# Designing an antibody Fv against a recombinase catalytic domain

Target sequence: MEKYGYIRVSTKDQNPERQSAAFEKYGIRSENVYLDKASGKNFERPAYQKMLKMVKKGDVITIKSIDRLGRNYGEILDQWRFITKDLSAGIEVLDIIILFI

Starting Fv: VH: EVKLVESGGGLVQPGGSLTLSCATSGFTFSDYNMYWVRQTPEKRLEWVAYIADDGSFQYYSDAVKGRFTISRDNAKNTLFLQMSRLKSEDTAVYYCARLLTGDKDYWGQGTSVTVSS VL: DVVMTQTPLSLPVSLGDQASISCRSSQSLVDSRGINSLHWYLQKPGQSPKLLIYKASNRASGVPDRFSGSGSGTDFTLKISRVEAEDLGVYFCSQLPLGIPFTFGGGTKLEIK

Predicted starting complex, target first:
Amino acid sequence: MEKYGYIRVSTKDQNPERQSAAFEKYGIRSENVYLDKASGKNFERPAYQKMLKMVKKGDVITIKSIDRLGRNYGEILDQWRFITKDLSAGIEVLDIIILFI
Amino acid sequence: EVKLVESGGGLVQPGGSLTLSCATSGFTFSDYNMYWVRQTPEKRLEWVAYIADDGSFQYYSDAVKGRFTISRDNAKNTLFLQMSRLKSEDTAVYYCARLLTGDKDYWGQGTSVTVSS
Amino acid sequence: DVVMTQTPLSLPVSLGDQASISCRSSQSLVDSRGINSLHWYLQKPGQSPKLLIYKASNRASGVPDRFSGSGSGTDFTLKISRVEAEDLGVYFCSQLPLGIPFTFGGGTKLEIK
């Protein structure tokens, strides 16, 4: 079982190092932390897609909040279903300890 | 000490508008997602809106979608709820909240909104 | 879409009694790791709601040992082993599997006989 961390930052007032430190404290190795920086209208998530290619059955993806999975509710649900059903992986939400597989 | 203080409630006619504010202190506001939750006169609790810590994502209950707008000013540590086309069903005490961050919740004392003619 | 049903709606007790409150969800709240997204709140008269139990069975900070949560999937129970005057108020269950939609049960009023 591998634990992954996903970080997405979208404003200058957010510090990705705070999220990285929280993931380290939670027991996620730095090489398993993936980061995307959103700017303006750019919704591409290359690090997210790279992380998903590494994820195997029984692995766990940790995110700060559910909005990291998508830009709208439909996309969030689609990504949640893909991770939990197709990949058979877990999701942990640090701000709300809600796990779904 | 975490403090959440709502304001801006009052009596409004149906179809009217109000903006609620929530002043926060005692924590780094920009690190936390925020919620509006309301309590009806029947004492039912209803989630109203959610906003991500950086303000990049908002989500609304079906009851208020298209009429209410949640926003935040991270520089001023303030959360807002802009309400329009108010209905009698919107009558409630409105709470701002920082929910389920670990084993703790923080709720304000609430601000009362009454929609009546 | 998740409906949370609490029973009873009112629970009159004597101080020192055991109290038991039920919450049923229309959909399973357990994940494959056995974690339930079911939470309990207490609202005392004149106060805002306060988190009591999170993830079905974990006591929030400062919550006395006389409170316990149990259950999994669709059926959950909150128990108070010996009711004290400070426990009186309205208890709500809630679910927050993704943080949205966030739903509450209808509440159970714990009151003195």
């Amino acid at each position: 079982m591998e634990k992954y961390g996903y970080i997405r930052v979208s404003t200058k007032d957010q510090n990705p190092e705070r999220q990285s430190a929280a993931f380290e404290k939670y027991g996620i190795r730095s090489e398993n932390v993936y980061l995307d920086k959103a700017s303006g209208k750019n919704f591409e998530r290359p690090a997210y897609q790279k992380m998903l290619k590494m994820v195997k059955k029984g692995d766990v993806i940790t995110i700060k909040s559910i909005d990291r999975l998508g830009r709208n509710y439909g996309e969030i649900l689609d990504q949640w279903r893909f991770i939990t059903k197709d990949l058979s992986a877990g999701i942990e939400v640090l701000d709300i300890i809600i796990l779904f597989i | 000490e975490v403090k959440l203080v709502e304001s801006g409630g009052g009596l409004v006619q149906p179809g009217g508008s109000l903006t609620l504010s929530c002043a926060t202190s005692g924590f780094t506001f920009s690190d936390y997602n925020m919620y509006w939750v309301r309590q009806t006169p029947e004492k039912r609790l209803e989630w109203v809106a959610y906003i991500a810590d950086d303000g990049s994502f908002q989500y609304y209950s079906d009851a208020v979608k298209g009429r209410f707008t949640i926003s935040r000013d991270n520089a001023k540590n303030t959360l807002f709820l802009q309400m329009s086309r108010l209905k009698s069903e919107d009558t409630a005490v409105y709470y701002c909240a920082r929910l389920l961050t670990g084993d703790k919740d923080y709720w304000g004392q609430g601000t009362s909104v009454t929609v009546s003619s | 879409d998740v409906v949370m049903t609490q029973t009873p709606l009112s629970l009159p007790v004597s101080l020192g009694d055991q109290a038991s409150i039920s919450c049923r969800s229309s959909q399973s709240l357990v994940d494959s790791r056995g974690i339930n997204s079911l939470h309990w709140y207490l609202q005392k008269p004149g106060q805002s709601p306060k988190l009591l139990i999170y993830k079905a069975s974990n006591r929030a900070s400062g919550v006395p040992d006389r409170f316990s949560g149990s259950g999994s999937g669709t059926d959950f129970t909150l128990k108070i082993s010996r009711v004290e005057a400070e426990d009186l108020g309205v208890y709500f269950c809630s679910q927050l599997p993704l943080g949205i939609p966030f739903t509450f049960g209808g509440g159970t009023k714990l009151e003195i006989k």

The target is a resolvase/invertase-type recombinase catalytic domain-containing protein from Bacillota. Its site combines basic residues (R18, K64, R68), a largely hydrophobic helical patch (I66, Y73, I76) beside D67, and a nonpolar stretch following D95. In the starting design, heavy D31 and D53 pair with the basic residues, CDR-H2 and CDR-L3 share the helical patch, and CDR-H3 and CDR-L1 meet the nonpolar stretch.

All structures and effects on binding described here come from computation rather than measurement. Numbering is sequential along each chain, without an antibody numbering scheme, and the starting design is the first running best.

## 1. Light I100M

Light I100M is predicted to be harmless, scoring about level with the running best, and is not kept. At this CDR-L3 position, methionine lies against target I66 and Y73 just as isoleucine does, although the pose shifts and light R33 gains packing against target E92. The patch appears to accept a flexible hydrophobic side chain of similar size without rewarding it.

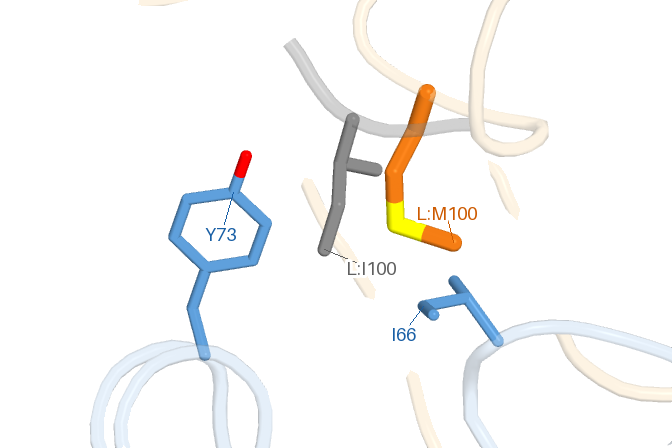
Light I100M beside target I66 and Y73, with the old side chain in gray, the new one in orange and target residues in blue. These views use one predicted model apiece and draw its polar contacts as dashes; some don't hold up in repeat predictions, and the text doesn't count them.

## 2. Heavy A52F/D54G and light K55V

Heavy A52F/D54G with light K55V scores below the running best and is dropped. In CDR-H2, heavy A52 originally rests on target D67 and heavy D54 on target Q14, while light K55 has no stable partner. The mutant cannot be placed reliably on the target, so its contacts are unknown. Phenylalanine may crowd a space suited to alanine, but the three mutations cannot be separated.

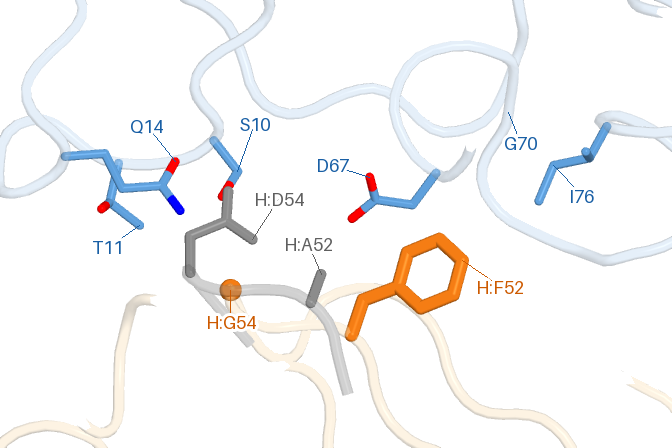
Heavy A52F/D54G with target S10, T11, Q14, D67, G70 and I76.

## 3. Heavy Y59L/G102P and light I100L

The combination of heavy Y59L/G102P and light I100L is predicted to be harmful and is set aside. Before the change, heavy Y59 and light I100 both touch target Y73, the latter also reaching target I66, and heavy G102 makes no lasting contact. No dependable pose emerges afterward. Losing an aromatic ring, moving a side-chain branch or stiffening CDR-H3 with proline could each contribute.

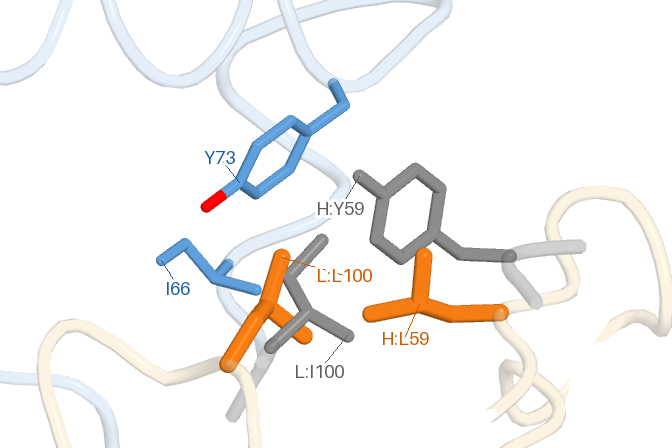
Light I100L and heavy Y59L near target I66 and Y73.

## 4. Heavy Y32R/N33D and light L98D

With heavy Y32R/N33D and light L98D, the design is inferior by the score, and the running best stands. Originally heavy Y32 grazes target K64, heavy N33 hydrogen-bonds to target D95, and light L98 sits against target I66 and W80. The mutant's placement is uncertain, but both aspartates look poorly matched: one would face another carboxylate, and the other would bring charge to a hydrophobic surface.

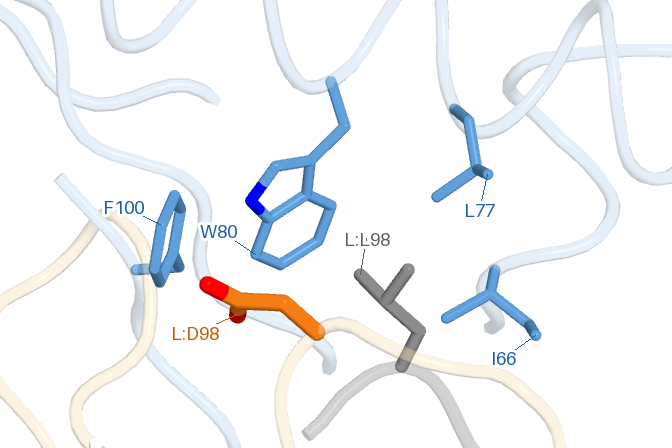
Light L98D, laid onto the earlier design's pose, with target I66, L77, W80 and F100.

## 5. Heavy F57T and light L96I

Heavy F57T paired with light L96I scores below the running best, so neither mutation is kept. The heavy F57 ring in CDR-H2 spans target D67, R71, N72 and I76, whereas light L96 only brushes target I96. The model settles on no clear pose for the mutant. Threonine is probably too small to replace the ring, though the light mutation may also matter.

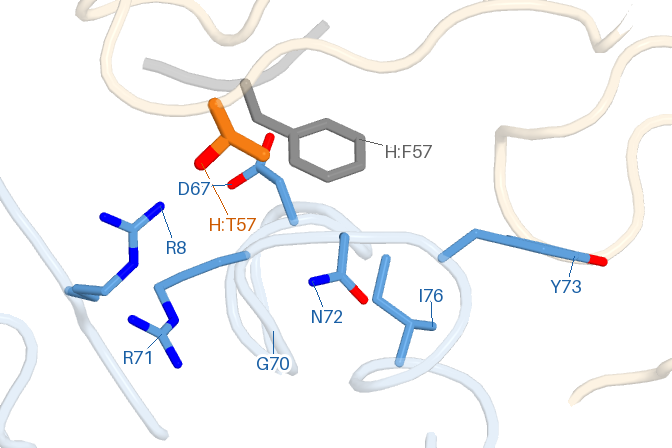
Heavy F57T among target residues including D67, R71, N72 and I76.

## 6. Heavy F57I and light I35M

Together, heavy F57I and light I35M are predicted to be harmful and are discarded. They alter the same ring and a CDR-L1 residue that leans on target L99, and the new contacts cannot be established. Isoleucine keeps heavy position 57 hydrophobic, which hints that phenylalanine's flat shape matters too, but the accompanying methionine clouds that inference.

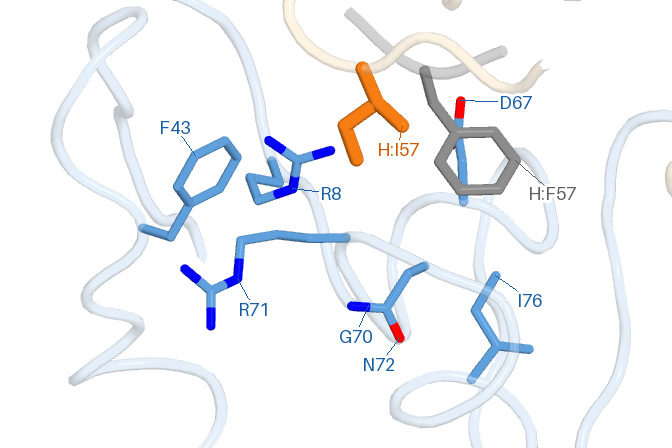
Heavy F57I with nearby target residues including D67, G70, R71, N72 and I76.

## 7. Heavy D54Q and light D31W/L98W

The mutant carrying heavy D54Q and light D31W/L98W is inferior by the score and goes no further. In the running best, heavy D54 contacts target Q14, light D31 contacts target F100, and light L98 meets target I66 and W80. Two tryptophans may be more bulk than the light loops can fit, although there is no trustworthy pose to confirm this.

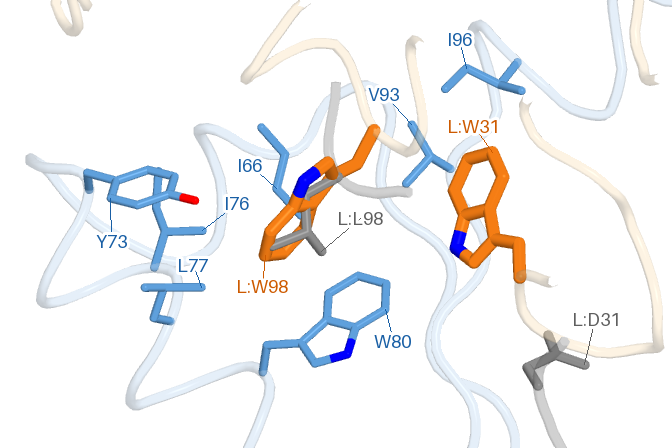
Light D31W/L98W with target I66, Y73, I76, L77, W80, V93 and I96.

## 8. Heavy S56Y

Heavy S56Y is predicted to be helpful and becomes the running best. Serine at this CDR-H2 position scarcely reaches target R8 and R71, while tyrosine lies against target R8, A38 and F43. The likely benefit is that a broad ring covers surface the short side chain leaves unused.

The pose also shifts. Light R33 gains contact with target I97 and light K55 hydrogen-bonds to the backbone of target I96, while heavy L100 loses its packing on that residue.

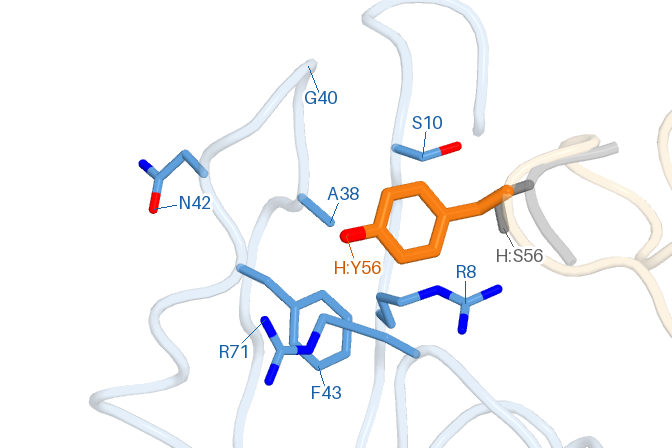
Heavy S56Y with target residues including R8, S10, A38, F43 and R71.

## 9. Heavy G102Y and light L96S/P101E

Adding heavy G102Y and light L96S/P101E gives a mutant that scores above the running best, and all three mutations carry forward. Light P101 by now only skims target Y73, whereas glutamate both packs against it and forms a hydrogen bond, a natural pairing for a tyrosine. Heavy position 102 exchanges faint contacts with target I98 and L99 for faint ones with target L94, D95 and I97. Light position 96 has no steady partner in either form.

Elsewhere, light R33 picks up target L99 and light L98 picks up target Y73, while light K55 loses its hydrogen bond. Closer engagement of target Y73 is a plausible explanation, but no mutation is tested alone.

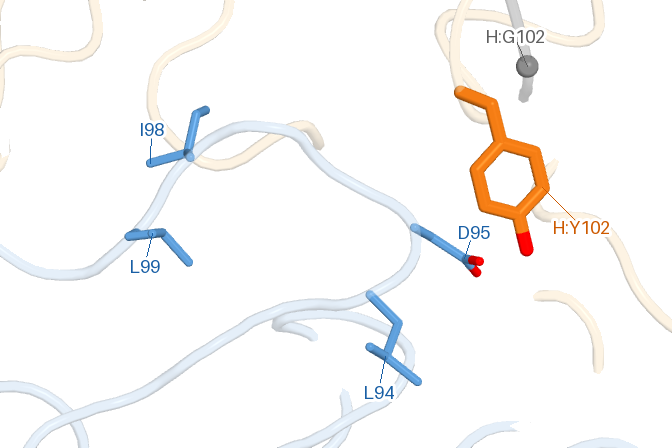
Heavy G102Y beside target L94, D95, I98 and L99.

## 10. Heavy F57W

Heavy F57W scores far below the running best, so phenylalanine stays. Its fit against target D67, R71, N72 and I76 gives way to a complex that cannot be modelled with confidence. Here the loss belongs to a single mutation. Taken with the threonine and isoleucine mutants, it suggests a space matched to phenylalanine's size and shape, where aromatic character alone is insufficient.

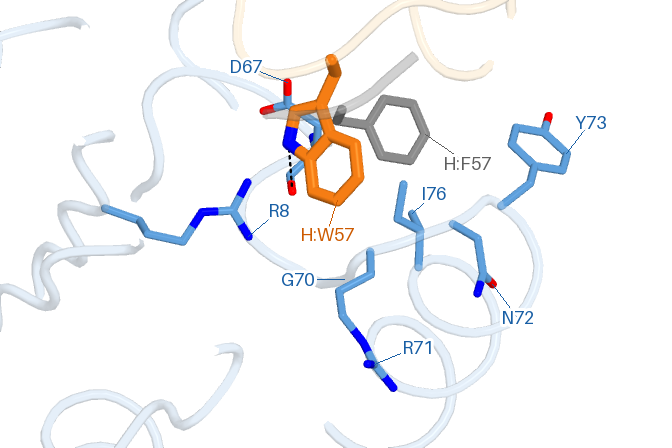
Heavy F57W surrounded by target R8, D67, G70, R71, N72, Y73 and I76.

## 11. Light D31N/Y54K

Light D31N/Y54K is superior by the score and takes over as the running best. Light D31 has only glancing contact with target L99 and F100, and asparagine is similarly marginal against target I98 and L99. Light position 54, in the framework, holds no lasting contact before or after. Removing a charge near a nonpolar strand might help, but the contacts do not explain the gain.

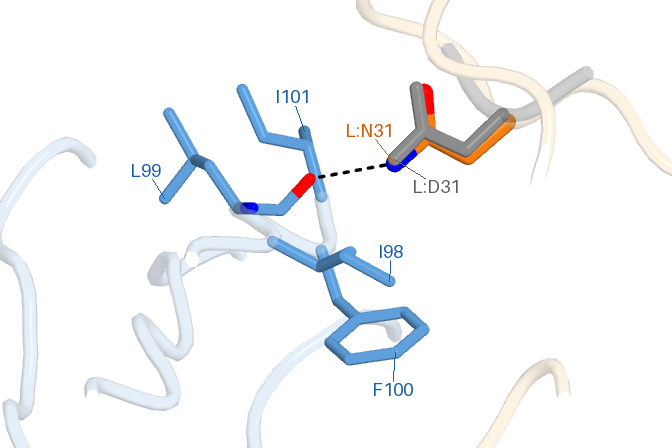
Light D31N near target I98, L99, F100 and I101.

## 12. Light I100W

Light I100W is predicted to be very harmful and is rejected. Tryptophan retains the contacts with target I66 and Y73 and adds target I76, and light R33 gains a salt bridge to target E92. However, light E101 loses its hydrogen bond to target Y73, light L98 leaves that same residue, and heavy Y50 stops packing against target D67. Since methionine is tolerated here in the starting design, the large rigid ring probably disturbs its neighbors.

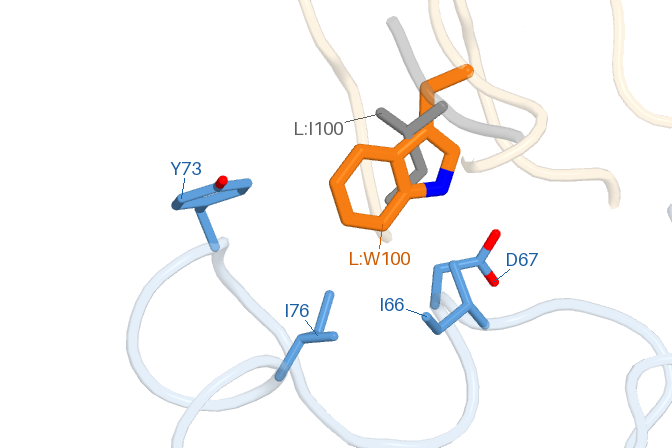
Light I100W with target I66, D67, Y73 and I76.

## 13. Heavy D53S/Y56G/T101S

Heavy D53S/Y56G/T101S is far inferior by the score and is not retained. Heavy D53 gives up salt bridges to target K64 and R68, leaving a serine that just reaches target Q14. Removing the heavy Y56 ring sacrifices packing on target R8, S10, A38 and F43 for a faint touch on target R71.

Heavy position 101 moves its marginal contact from target D95 to L99, and heavy D54 switches its salt bridge from target R8 to R68. The lost charge pairing and ring packing are the likeliest causes, in unknown proportion.

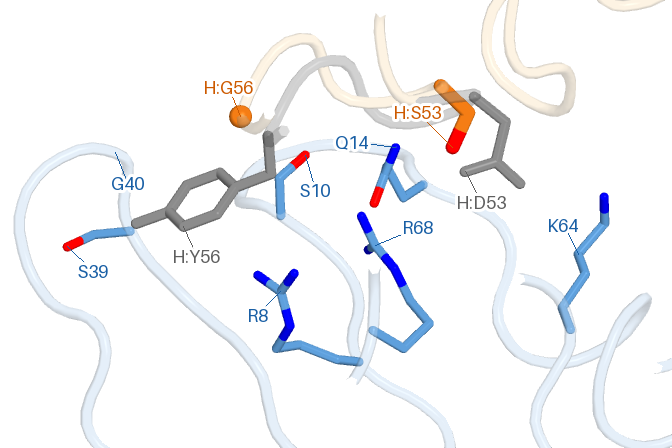
Heavy D53S/Y56G with target R8, S10, Q14, S39, G40, K64 and R68.

## 14. Heavy S30T/Y59M

The heavy S30T/Y59M mutant scores far below the running best and is dropped. Heavy S30 lightly touches target Q14 and R18, and with threonine a backbone hydrogen bond to target Q14 appears, but neighboring heavy D31 loses its packing on target R18. Methionine at heavy position 59 still meets target Y73. It may be a poor substitute for an aromatic partner, though these modest contact changes do not fully account for so large a fall.

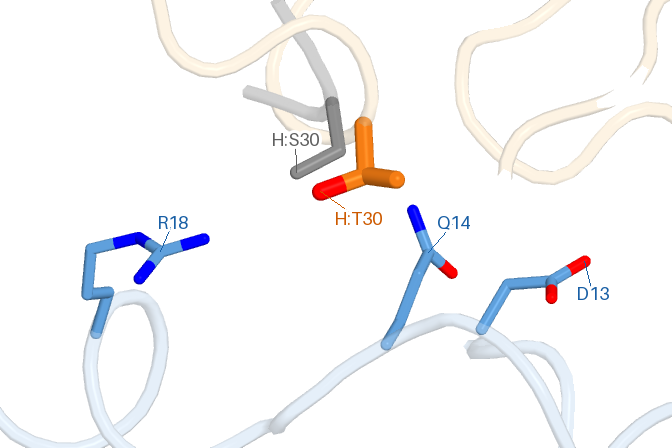
Heavy S30T next to target D13, Q14 and R18.

## 15. Heavy Q58E and light K54Y/A60F

Heavy Q58E with light K54Y/A60F is predicted to be helpful, and this mutant becomes the running best. Light K54Y restores the original framework tyrosine. None of the three positions contacts the target steadily before or after, yet CDR-H3 engages more closely: heavy T101 packs against target D95, and heavy Y102 hydrogen-bonds to it, including a pairing of the two backbones. The effect appears indirect and cannot be assigned to one mutation.

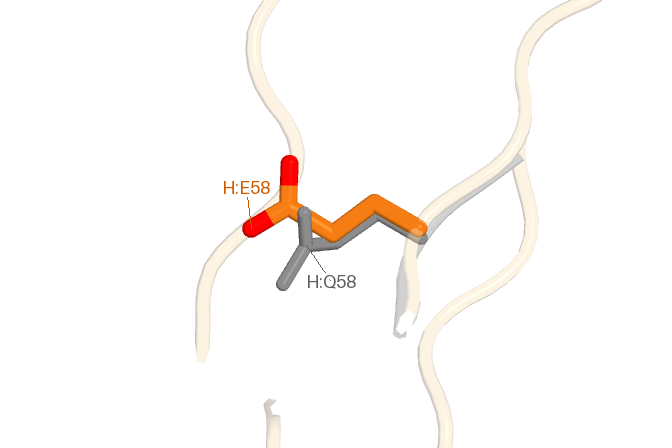
Heavy Q58E, with no target residue close enough to be drawn.

## 16. Light K55Y

By the score, light K55Y is far inferior, and lysine is retained. This CDR-L2 lysine hydrogen-bonds to the backbone of target I96 and I97, whereas tyrosine rests on target L99 instead. Light R33 loses target L99, light I35 loses target I98, and heavy Y102 loses a hydrogen bond to target D95, although heavy D53 gains packing on target K64. Despite its hydrophobic side chains, this stretch seems to favor a flexible donor that can reach its backbone carbonyls.

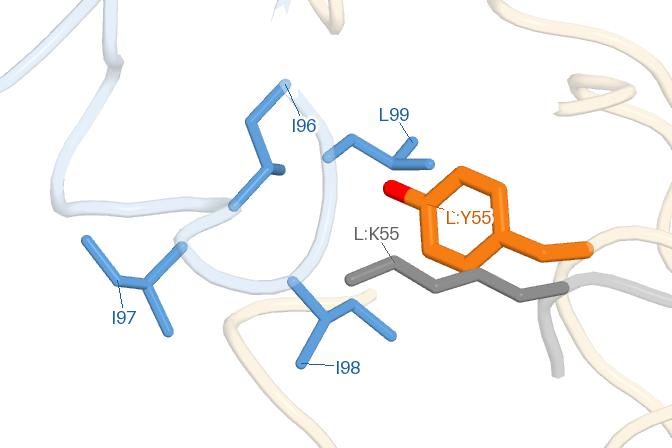
Light K55Y alongside target I96, I97, I98 and L99.

## 17. Heavy T101Y and light L98W/G99Y

Heavy T101Y with light L98W/G99Y is predicted to be strongly harmful and is not adopted. Heavy position 101 stays against target D95. Light position 98 trades target F100 for target I66, Y73, L77 and W80, and light position 99 goes from grazing target I96 to packing against it.

Meanwhile, heavy Y56 loses target S10, and heavy Y102 loses both its packing on target L94 and a hydrogen bond to target D95. The added aromatic bulk probably makes its contacts at the expense of more useful ones.

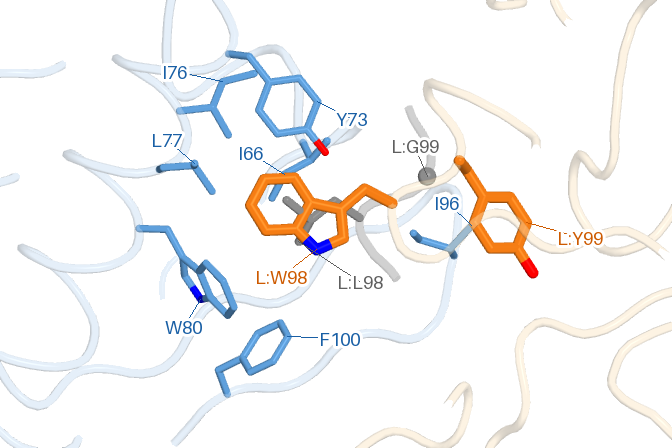
Light L98W/G99Y with target I66, Y73, I76, L77, W80, I96 and F100.

## The resulting design and what the target favors

The best design overall is mutant 15, which scores far above the start and has a confidently predicted interface. It carries heavy S56Y/Q58E/G102Y and light D31N/A60F/L96S/P101E.

Final Fv: VH: EVKLVESGGGLVQPGGSLTLSCATSGFTFSDYNMYWVRQTPEKRLEWVAYIADDGYFEYYSDAVKGRFTISRDNAKNTLFLQMSRLKSEDTAVYYCARLLTYDKDYWGQGTSVTVSS VL: DVVMTQTPLSLPVSLGDQASISCRSSQSLVNSRGINSLHWYLQKPGQSPKLLIYKASNRFSGVPDRFSGSGSGTDFTLKISRVEAEDLGVYFCSQSPLGIEFTFGGGTKLEIK

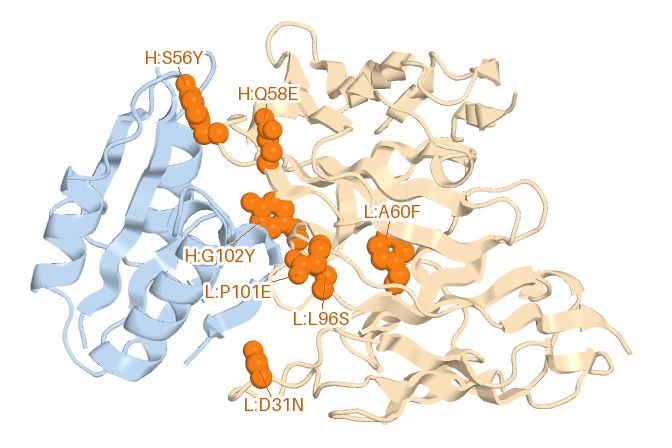
The whole final complex, with the target in pale blue, the binder in pale orange and side chains that differ from the start as orange spheres.

The predictions favor acidic side chains opposite the target's basic residues: heavy D31 for target R18, heavy D53 for target K64 and R68, and heavy D54 for target R8. In CDR-H2 they favor well-fitted rings, with single mutations supporting tyrosine at heavy 56 and phenylalanine at heavy 57. Target Y73 is surrounded by aromatic heavy Y59, a medium-sized hydrophobic residue at light 100, and the hydrogen-bond acceptor light E101.

Polar partners complete the modelled interface. Heavy Y50 bonds to target D67, heavy N33 and Y102 to target D95, and light K55 to the backbone of target I96 and I97, while light R33, I35 and L98 cover the nonpolar residues beyond.

The clearest changes to avoid are tryptophan at heavy 57 or light 100 and tyrosine at light 55. Combined mutants also argue, less directly, against removing the charge at heavy 53, removing the ring at heavy 59, or placing aspartate or tryptophan at light 98. The predictions favor added bulk where it reaches unused surface, and disfavor it where it displaces established hydrogen bonds.